Biochemist: The target is an antibiotic biosynthesis monooxygenase from Rhodospirillales: MFVIVAEFLIKPEKIADFHKVIGKQAEASVAEEAGCLQFDVVQSEENPAAFILYEVYANAAAFDEDHITIPRFEKFLAEANTMVAEDPLVRRMTRIFANAE

The starting nanobody, numbered sequentially along its chain, is: QVQLVESGGGLVQAGDSLRLSCAASGRPIFTLVIAWFRQAPGKEREFVAAIIWLVGVTYYADSVRGRFTISKDNAKNTVNLRMNSLKSEDTAIYYCAAREYDPNADPSDEENYDYWGQGTQVTVSS

Folding the sequences together gives this model.
Amino acid sequence: MFVIVAEFLIKPEKIADFHKVIGKQAEASVAEEAGCLQFDVVQSEENPAAFILYEVYANAAAFDEDHITIPRFEKFLAEANTMVAEDPLVRRMTRIFANAE
Amino acid sequence: QVQLVESGGGLVQAGDSLRLSCAASGRPIFTLVIAWFRQAPGKEREFVAAIIWLVGVTYYADSVRGRFTISKDNAKNTVNLRMNSLKSEDTAIYYCAAREYDPNADPSDEENYDYWGQGTQVTVSS
């Protein structure tokens, strides 16, 4: 399984807006993309402006060739650009262990 | 606006390696695609490689695939081009270019790039 871990730091006044934007992105990605298997969003309890996205894809191509080429991704990128306090970081990973479903 | 400054060019011998850097400044860069193009004397400018900054997806021209590696450095806001097994045919001015990410835009089409550096000379002698 291919994994994306994305780190966002959001302007304090944009936190509520980001909740809505990322929630829609997360739901639509799993609902509309066969290769997007999981899309969790977590918010730091110590810093409410800090978010991590945990995204699971069937393989790297499901992200590199499908997810990022959908207009929904481009729109999210443009919206996030107005909300971030600093440039986000995206890490490419492999899930090496998962508990049985 | 985005400003791009290339560095790392020079004179090398065939078979050598060289590393180019492109420093980006002027605004947050995470929405950008950053690419290298090159122009040899008397030839049209041609695509070399590109990277989608945020997600790290890369593209290469067939002539350099396997020899060149494009990468980014988040801490320095730079894109690097590591050029291995250099040939005399790689002699050119190398330009860094940038554009906003657009999934419908061909990363190899120079007309899609809005920001350009001044270029850095790479000369490969036999």
């Amino acid at each position: 399984m291919f994994v994306i871990v994305a780190e966002f730091l959001i302007k304090p006044e944009k936190i509520a807006d980001f909740h809505k934007v990322i929630g829609k992105q997360a739901e639509a990605s799993v609902a509309e993309e066969a290769g997007c298997l999981q899309f969790d969003v977590v918010q730091s309890e110590e810093n409410p402006a800090a978010f991590i996205l945990y995204e699971v894809y069937a393989n790297a191509a499901a992200f590199d060739e499908d997810h990022i080429t959908i207009p929904r991704f481009e729109k999210f990128l443009a919206e996030a650009n107005t909300m971030v306090a600093e440039d986000p970081l995206v890490r490419r990973m492999t899930r090496i262990f998962a508990n049985a479903e | 606006q985005v400003q791009l400054v290339e560095s790392g060019g020079g004179l090398v011998q065939a078979g050598d390696s060289l590393r180019l850097s492109c420093a980006a400044s002027g605004r947050p860069i995470f929405t950008l695609v950053i690419a290298w193009f090159r122009q040899a004397p008397g030839k049209e400018r041609e695509f070399v490689a590109a990277i989608i900054w945020l997600v790290g997806v890369t593209y290469y021209a067939d002539s350099v695939r396997g020899r060149f590696t494009i990468s980014k450095d988040n801490a320095k806001n730079t894109v690097n081009l590591r050029m291995n097994s250099l040939k005399s045919e790689d002699t050119a001015i190398y330009y860094c270019a940038a554009r906003e990410y657009d999934p419908n835009a061909d990363p190899s089409d120079e007309e899609n790039y809005d920001y350009w550096g001044q270029g850095t000379q790479v000369t490969v002698s036999s």

Structural biologist: Every structure and binding effect here is predicted by computation, not measured in a laboratory.

Biochemist: Is the P28→T + F30→I + L54→H variant predicted to enhance binding?

Structural biologist: No, predicted binding falls sharply, and no reliable pose emerges. In the binder's CDR1, P28 only grazes target D87, but F30 lies against target L77, N81, V84, D87 and P88. L54, in CDR2, rests on target P88 and V90. Shrinking the ring and making the leucine polar could both spoil that packing, though the three effects can't be separated.

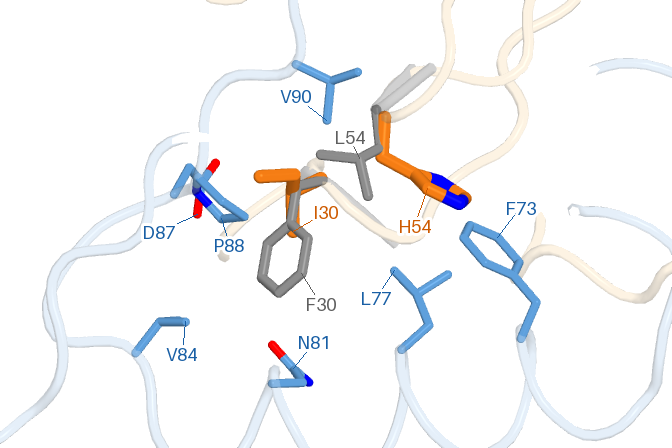
F30→I and L54→H overlaid on the starting pose near target L77, P88 and V90, with old side chains gray, new ones orange and target residues blue. Throughout, dashed lines are the polar contacts of just the one model drawn; the discussion ignores those that don't recur across predictions.

Biochemist: Tell me plainly whether Y101→T helps or harms in the model.

Structural biologist: It harms predicted binding. This CDR3 tyrosine hydrogen-bonds to the backbone of target I68 and presses against F73 and L77. Threonine merely brushes target E74, so it seems too short to cover that hydrophobic patch.

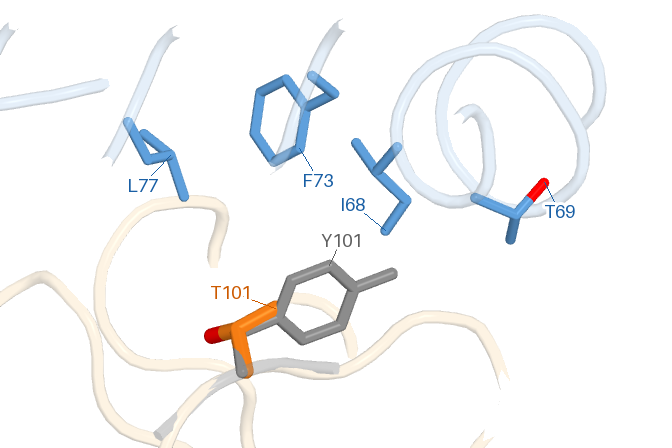
Y101→T beside target I68, F73 and L77.

Biochemist: Is V55→E expected to weaken or strengthen binding?

Structural biologist: It weakens predicted binding greatly, leaving no dependable pose. V55, in CDR2, nestles against target F63 and I68 while its backbone hydrogen-bonds to R92. Burying a carboxylate among those nonpolar side chains would probably be costly.

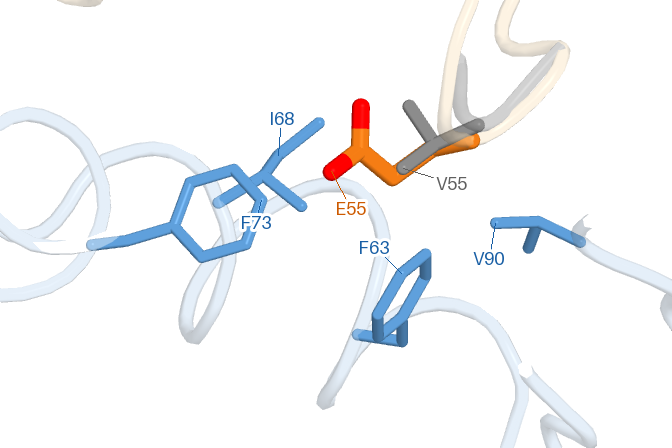
V55→E among target F63, I68, F73 and V90.

Biochemist: What's the computed verdict on L54→V + V57→W + P103→N?

Structural biologist: Unfavourable, with much weaker predicted binding. V54 trades target P88 and V90 for L77. Also in CDR2, W57 keeps target D64 but loses I68. In CDR3, N103 adds a hydrogen bond to the backbone of target T69 but gives up E74. Binder P28 and F30 pick up target V84 and A80, respectively, yet the lost packing apparently matters more.

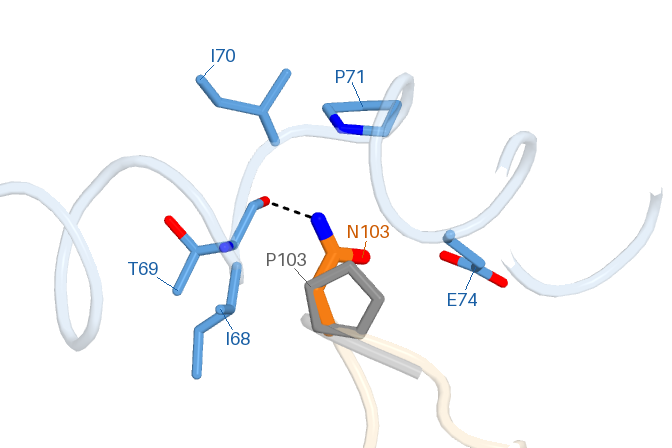
P103→N near target T69, P71 and E74.

Biochemist: Does I29→L + Y101→F + N104→S enhance modelled binding?

Structural biologist: No, predicted binding is essentially unaltered. L29, in CDR1, preserves the backbone hydrogen bond to target D87, and neither residue at CDR3 position 104 touches the target consistently. F101 stays on target F73 but loses L77 and the bond to I68. That suggests the hydroxyl is dispensable if a ring remains.

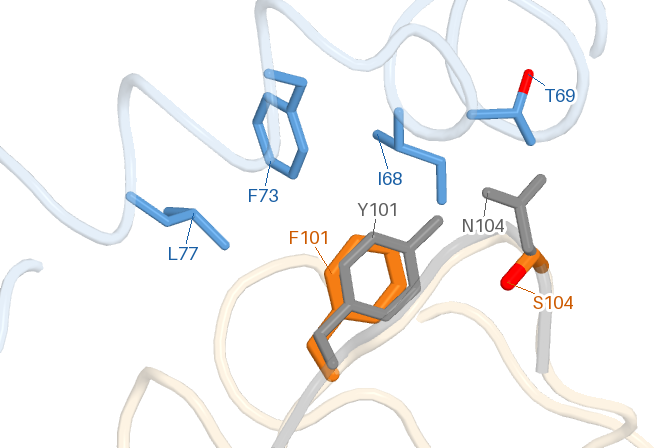
Y101→F and N104→S, with target I68, F73 and L77.

Biochemist: Does V55→M help or harm the prediction?

Structural biologist: It harms predicted binding badly. Methionine retains target F63, I68 and the backbone bond to R92, and even reaches F73, so the contacts don't explain the loss. Since glutamate also fares poorly, this site may need a compact, branched side chain.

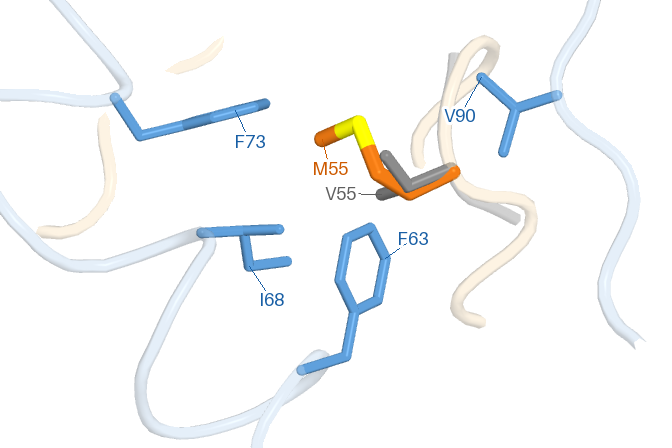
V55→M against target F63, I68 and F73.

Biochemist: Should we expect I29→D + L54→F + Y101→W to weaken or strengthen binding?

Structural biologist: Expect it to weaken considerably. D29 exchanges the backbone bond to target D87 for a hydrogen bond to N81, which binder T31 stops touching. F54 adds target F8, F73 and L77 to its partners, while W101 lies on I68, F73, E74 and L77 without tyrosine's hydrogen bond. Two enlarged rings may crowd the same patch, though the aspartate could also be responsible.

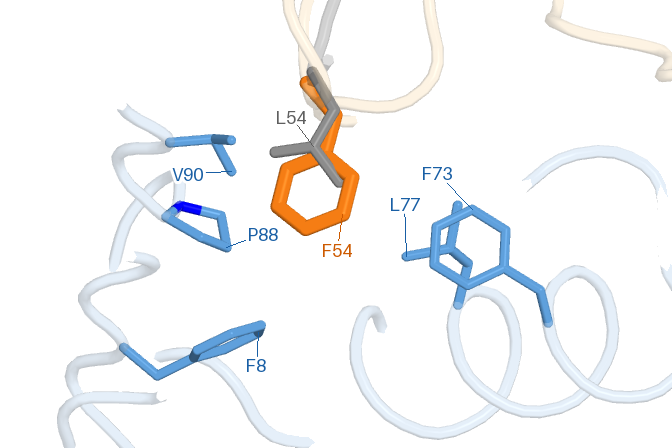
L54→F among target F8, F73, L77, P88 and V90.

Biochemist: What's the predicted verdict on I29→V + L54→E + Y101→G?

Structural biologist: Strongly unfavourable, and the model can't place the binder with confidence. Valine is a conservative change, but glutamate brings charge to the site facing target P88 and V90, and glycine removes the ring covering F73 and L77. Those two are plausible causes, though neither is isolated.

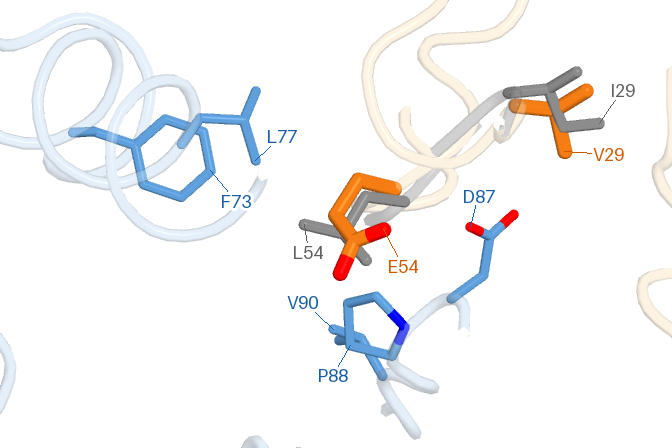
L54→E and I29→V overlaid on the starting pose near target D87, P88 and V90.

Biochemist: Is the D102→L variant predicted to enhance binding?

Structural biologist: No, it stays about level. D102, in CDR3, sits near the like charge of target E74. Leucine removes that pairing but hardly touches the glutamate. I infer that the repulsion is mild, perhaps screened by solvent.

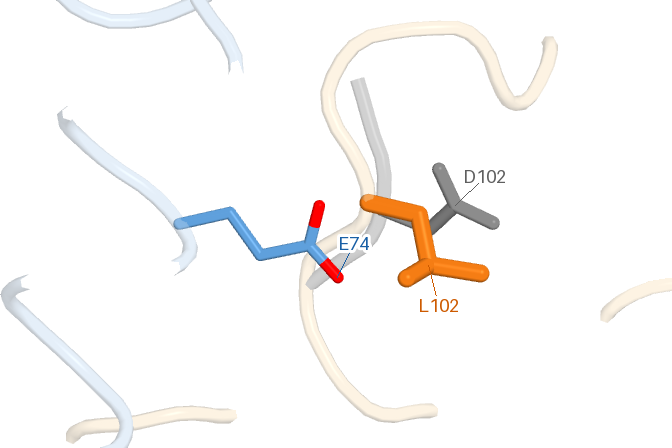
D102→L next to target E74.

Biochemist: Tell me whether I52→Y + L54→F + P103→L helps or harms in the model.

Structural biologist: It harms predicted binding. In CDR2, Y52 settles onto target I68, which isoleucine only skims, and F54 again extends to F8, F73 and L77. L103 adds target P71, while binder F30 gains target A80 and binder Y101 gains target E74. These additions don't account for the decline. F54 is common to both variants with extra aromatic bulk, but never appears alone.

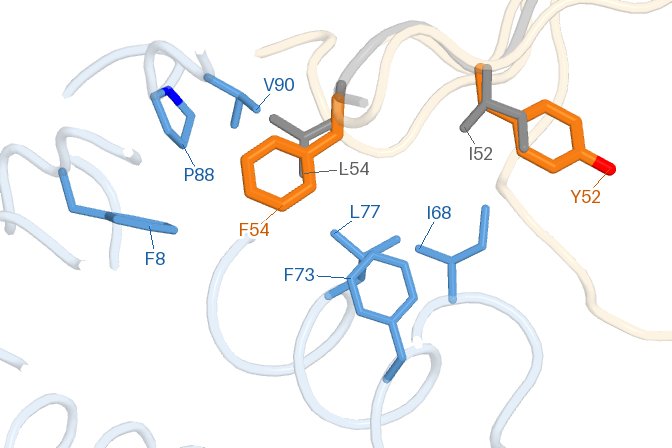
L54→F and I52→Y, with target F8, I68, F73 and L77.

Biochemist: Does F30→L + L54→D + V57→G weaken or strengthen computed binding?

Structural biologist: It weakens predicted binding severely, with no trustworthy pose. The binder loses its ring against target L77, V84 and P88, acquires a charge where it faced P88 and V90, and loses the side chain meeting D64 and I68. Any of these could undermine the hydrophobic fit.

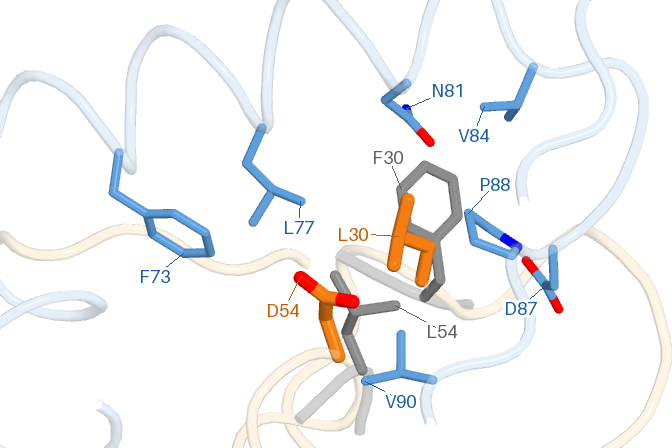
F30→L and L54→D near target L77, V84, P88 and V90.

Biochemist: What's the modelled verdict on I29→D alone?

Structural biologist: Unfavourable, with weaker predicted binding. The backbone bond to target D87 disappears, the aspartate scarcely reaches N81, and binder V55 slips off target I68. Because leucine appears tolerated here, a hydrophobic side chain may hold CDR1 in shape, or the new charge may be unwelcome near D87.

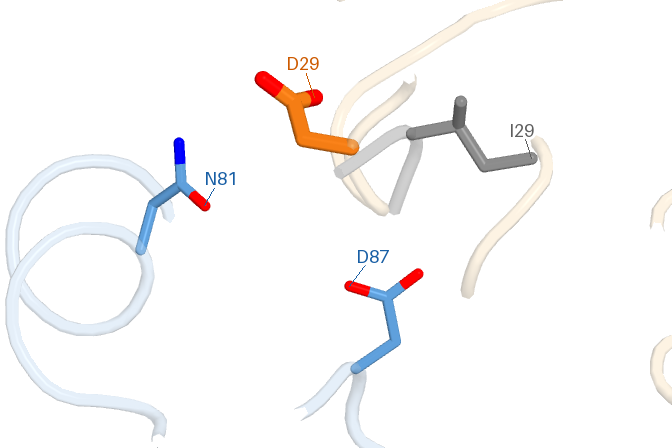
I29→D near target N81 and D87.

Biochemist: Does the P28→R variant enhance predicted binding?

Structural biologist: Yes, it does. Where proline just grazes target D87, arginine hydrogen-bonds to the backbone of V84 and lies along V84, E86 and D87. A long, positive side chain plausibly suits this acidic loop. R28 is carried forward into the working design.

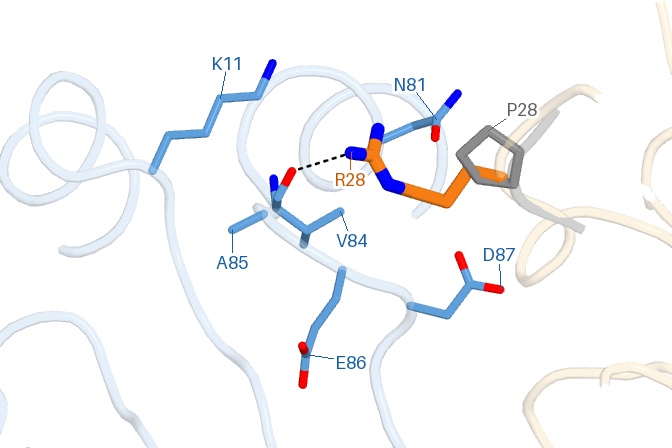
P28→R beside target V84, E86 and D87.

Biochemist: Tell me plainly whether V57→T + Y101→F + P103→V is predicted to help or harm.

Structural biologist: It helps, according to the model. In the working design, V57 touches only target D64; threonine, similar in shape, hydrogen-bonds to it and also meets I68. F101 gives up the bond to target I68 but covers F73, E74 and L77. V103 adds target P71 and a backbone hydrogen bond to E74, plausibly using the amide hydrogen that proline lacks.

Binder F30 and T31 regain target L77, while I29 loses its bond to target D87. No single substitution can claim the gain, and all three join the working design.

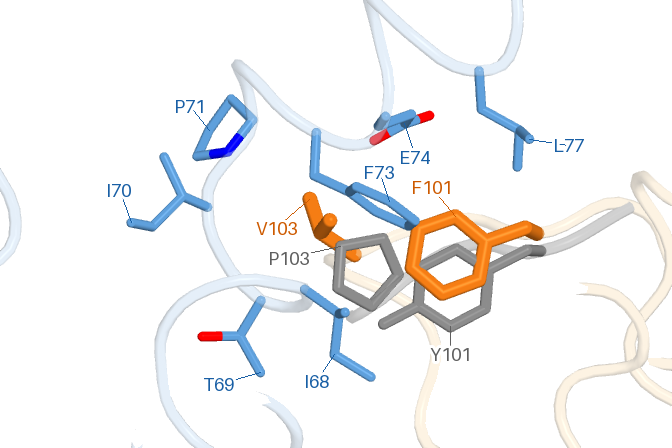
Y101→F and P103→V, with target T69, P71, F73, E74 and L77.

Biochemist: Is R28→E + L54→P + D102→N expected to weaken or strengthen binding?

Structural biologist: It weakens predicted binding. In the working design, R28 bonds to the backbone of target V84 and now forms a salt bridge with D87; glutamate makes no lasting contact. P54 leaves target P88 and V90 for L77, binder F30 loses target V84, and N102 only brushes target E74. The charge reversal and lost packing are the likelier causes, since replacing D102 with leucine changes little.

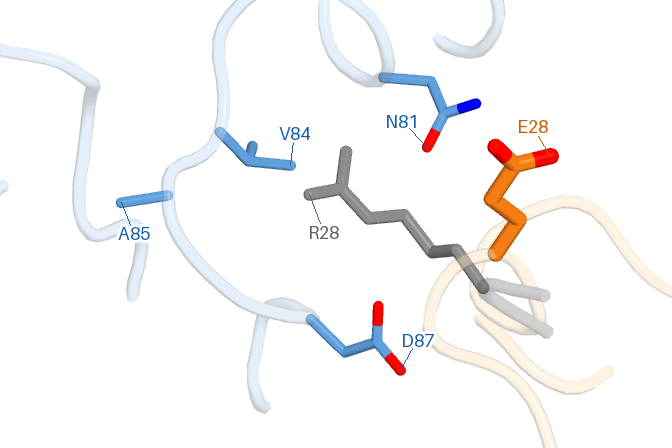
R28→E near target V84 and D87.

Biochemist: What's the computed verdict on I29→L?

Structural biologist: Neutral, with predicted binding about unchanged. Leucine restores the backbone bond to target D87, but binder R28 loses its salt bridge there and sits near the positive target K11. The effects may cancel, and the working design keeps I29.

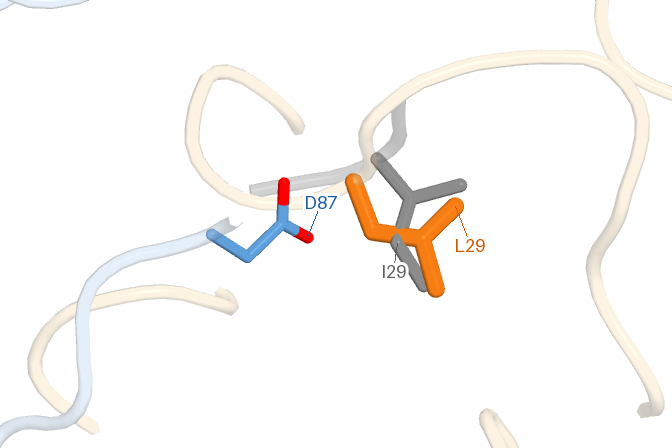
I29→L beside target D87.

Biochemist: Which design comes out best overall?

Structural biologist: The one carrying P28→R + V57→T + Y101→F + P103→V. It is predicted to bind far better than the starting nanobody, with a confidently modelled interface: QVQLVESGGGLVQAGDSLRLSCAASGRRIFTLVIAWFRQAPGKEREFVAAIIWLVGTTYYADSVRGRFTISKDNAKNTVNLRMNSLKSEDTAIYYCAAREFDVNADPSDEENYDYWGQGTQVTVSS

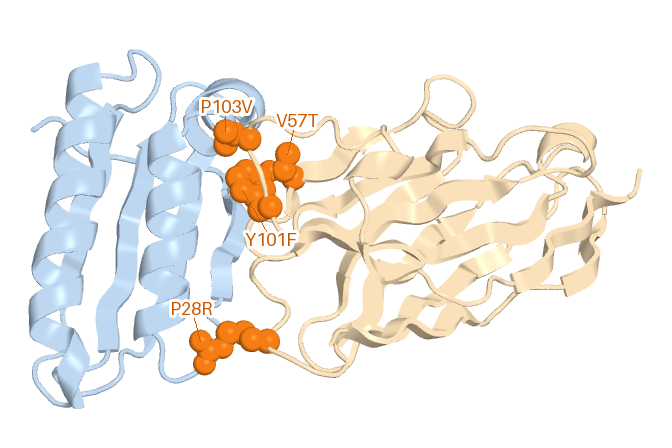
The final complex, with the target pale blue, the binder pale orange and the side chains that differ from the start as orange spheres.

Biochemist: What does this target want from a binder?

Structural biologist: The predictions favor a snug hydrophobic centre with polar partners around it. Binder F30 and T31 cover target L77 and N81, with F30 extending to V84 and P88. L54 meets target P88 and V90, and framework N74 touches target L89. Position 55 prefers valine against target F63 and I68, and position 101 suits phenylalanine or tyrosine over target F73 and L77.

Around that centre, they favor arginine at binder position 28 for the target's acidic loop, and isoleucine or leucine at 29. T57 facing target D64 and V103 facing target E74 are supported only together with F101. Position 102 tolerates losing its charge.

They argue against glutamate or methionine at 55, aspartate at 29 and a small residue at 101. Every variant replacing F30 or L54 also fares worse, though always alongside other substitutions. Extra bulk that merely touches more of the target is no guarantee of better predicted binding.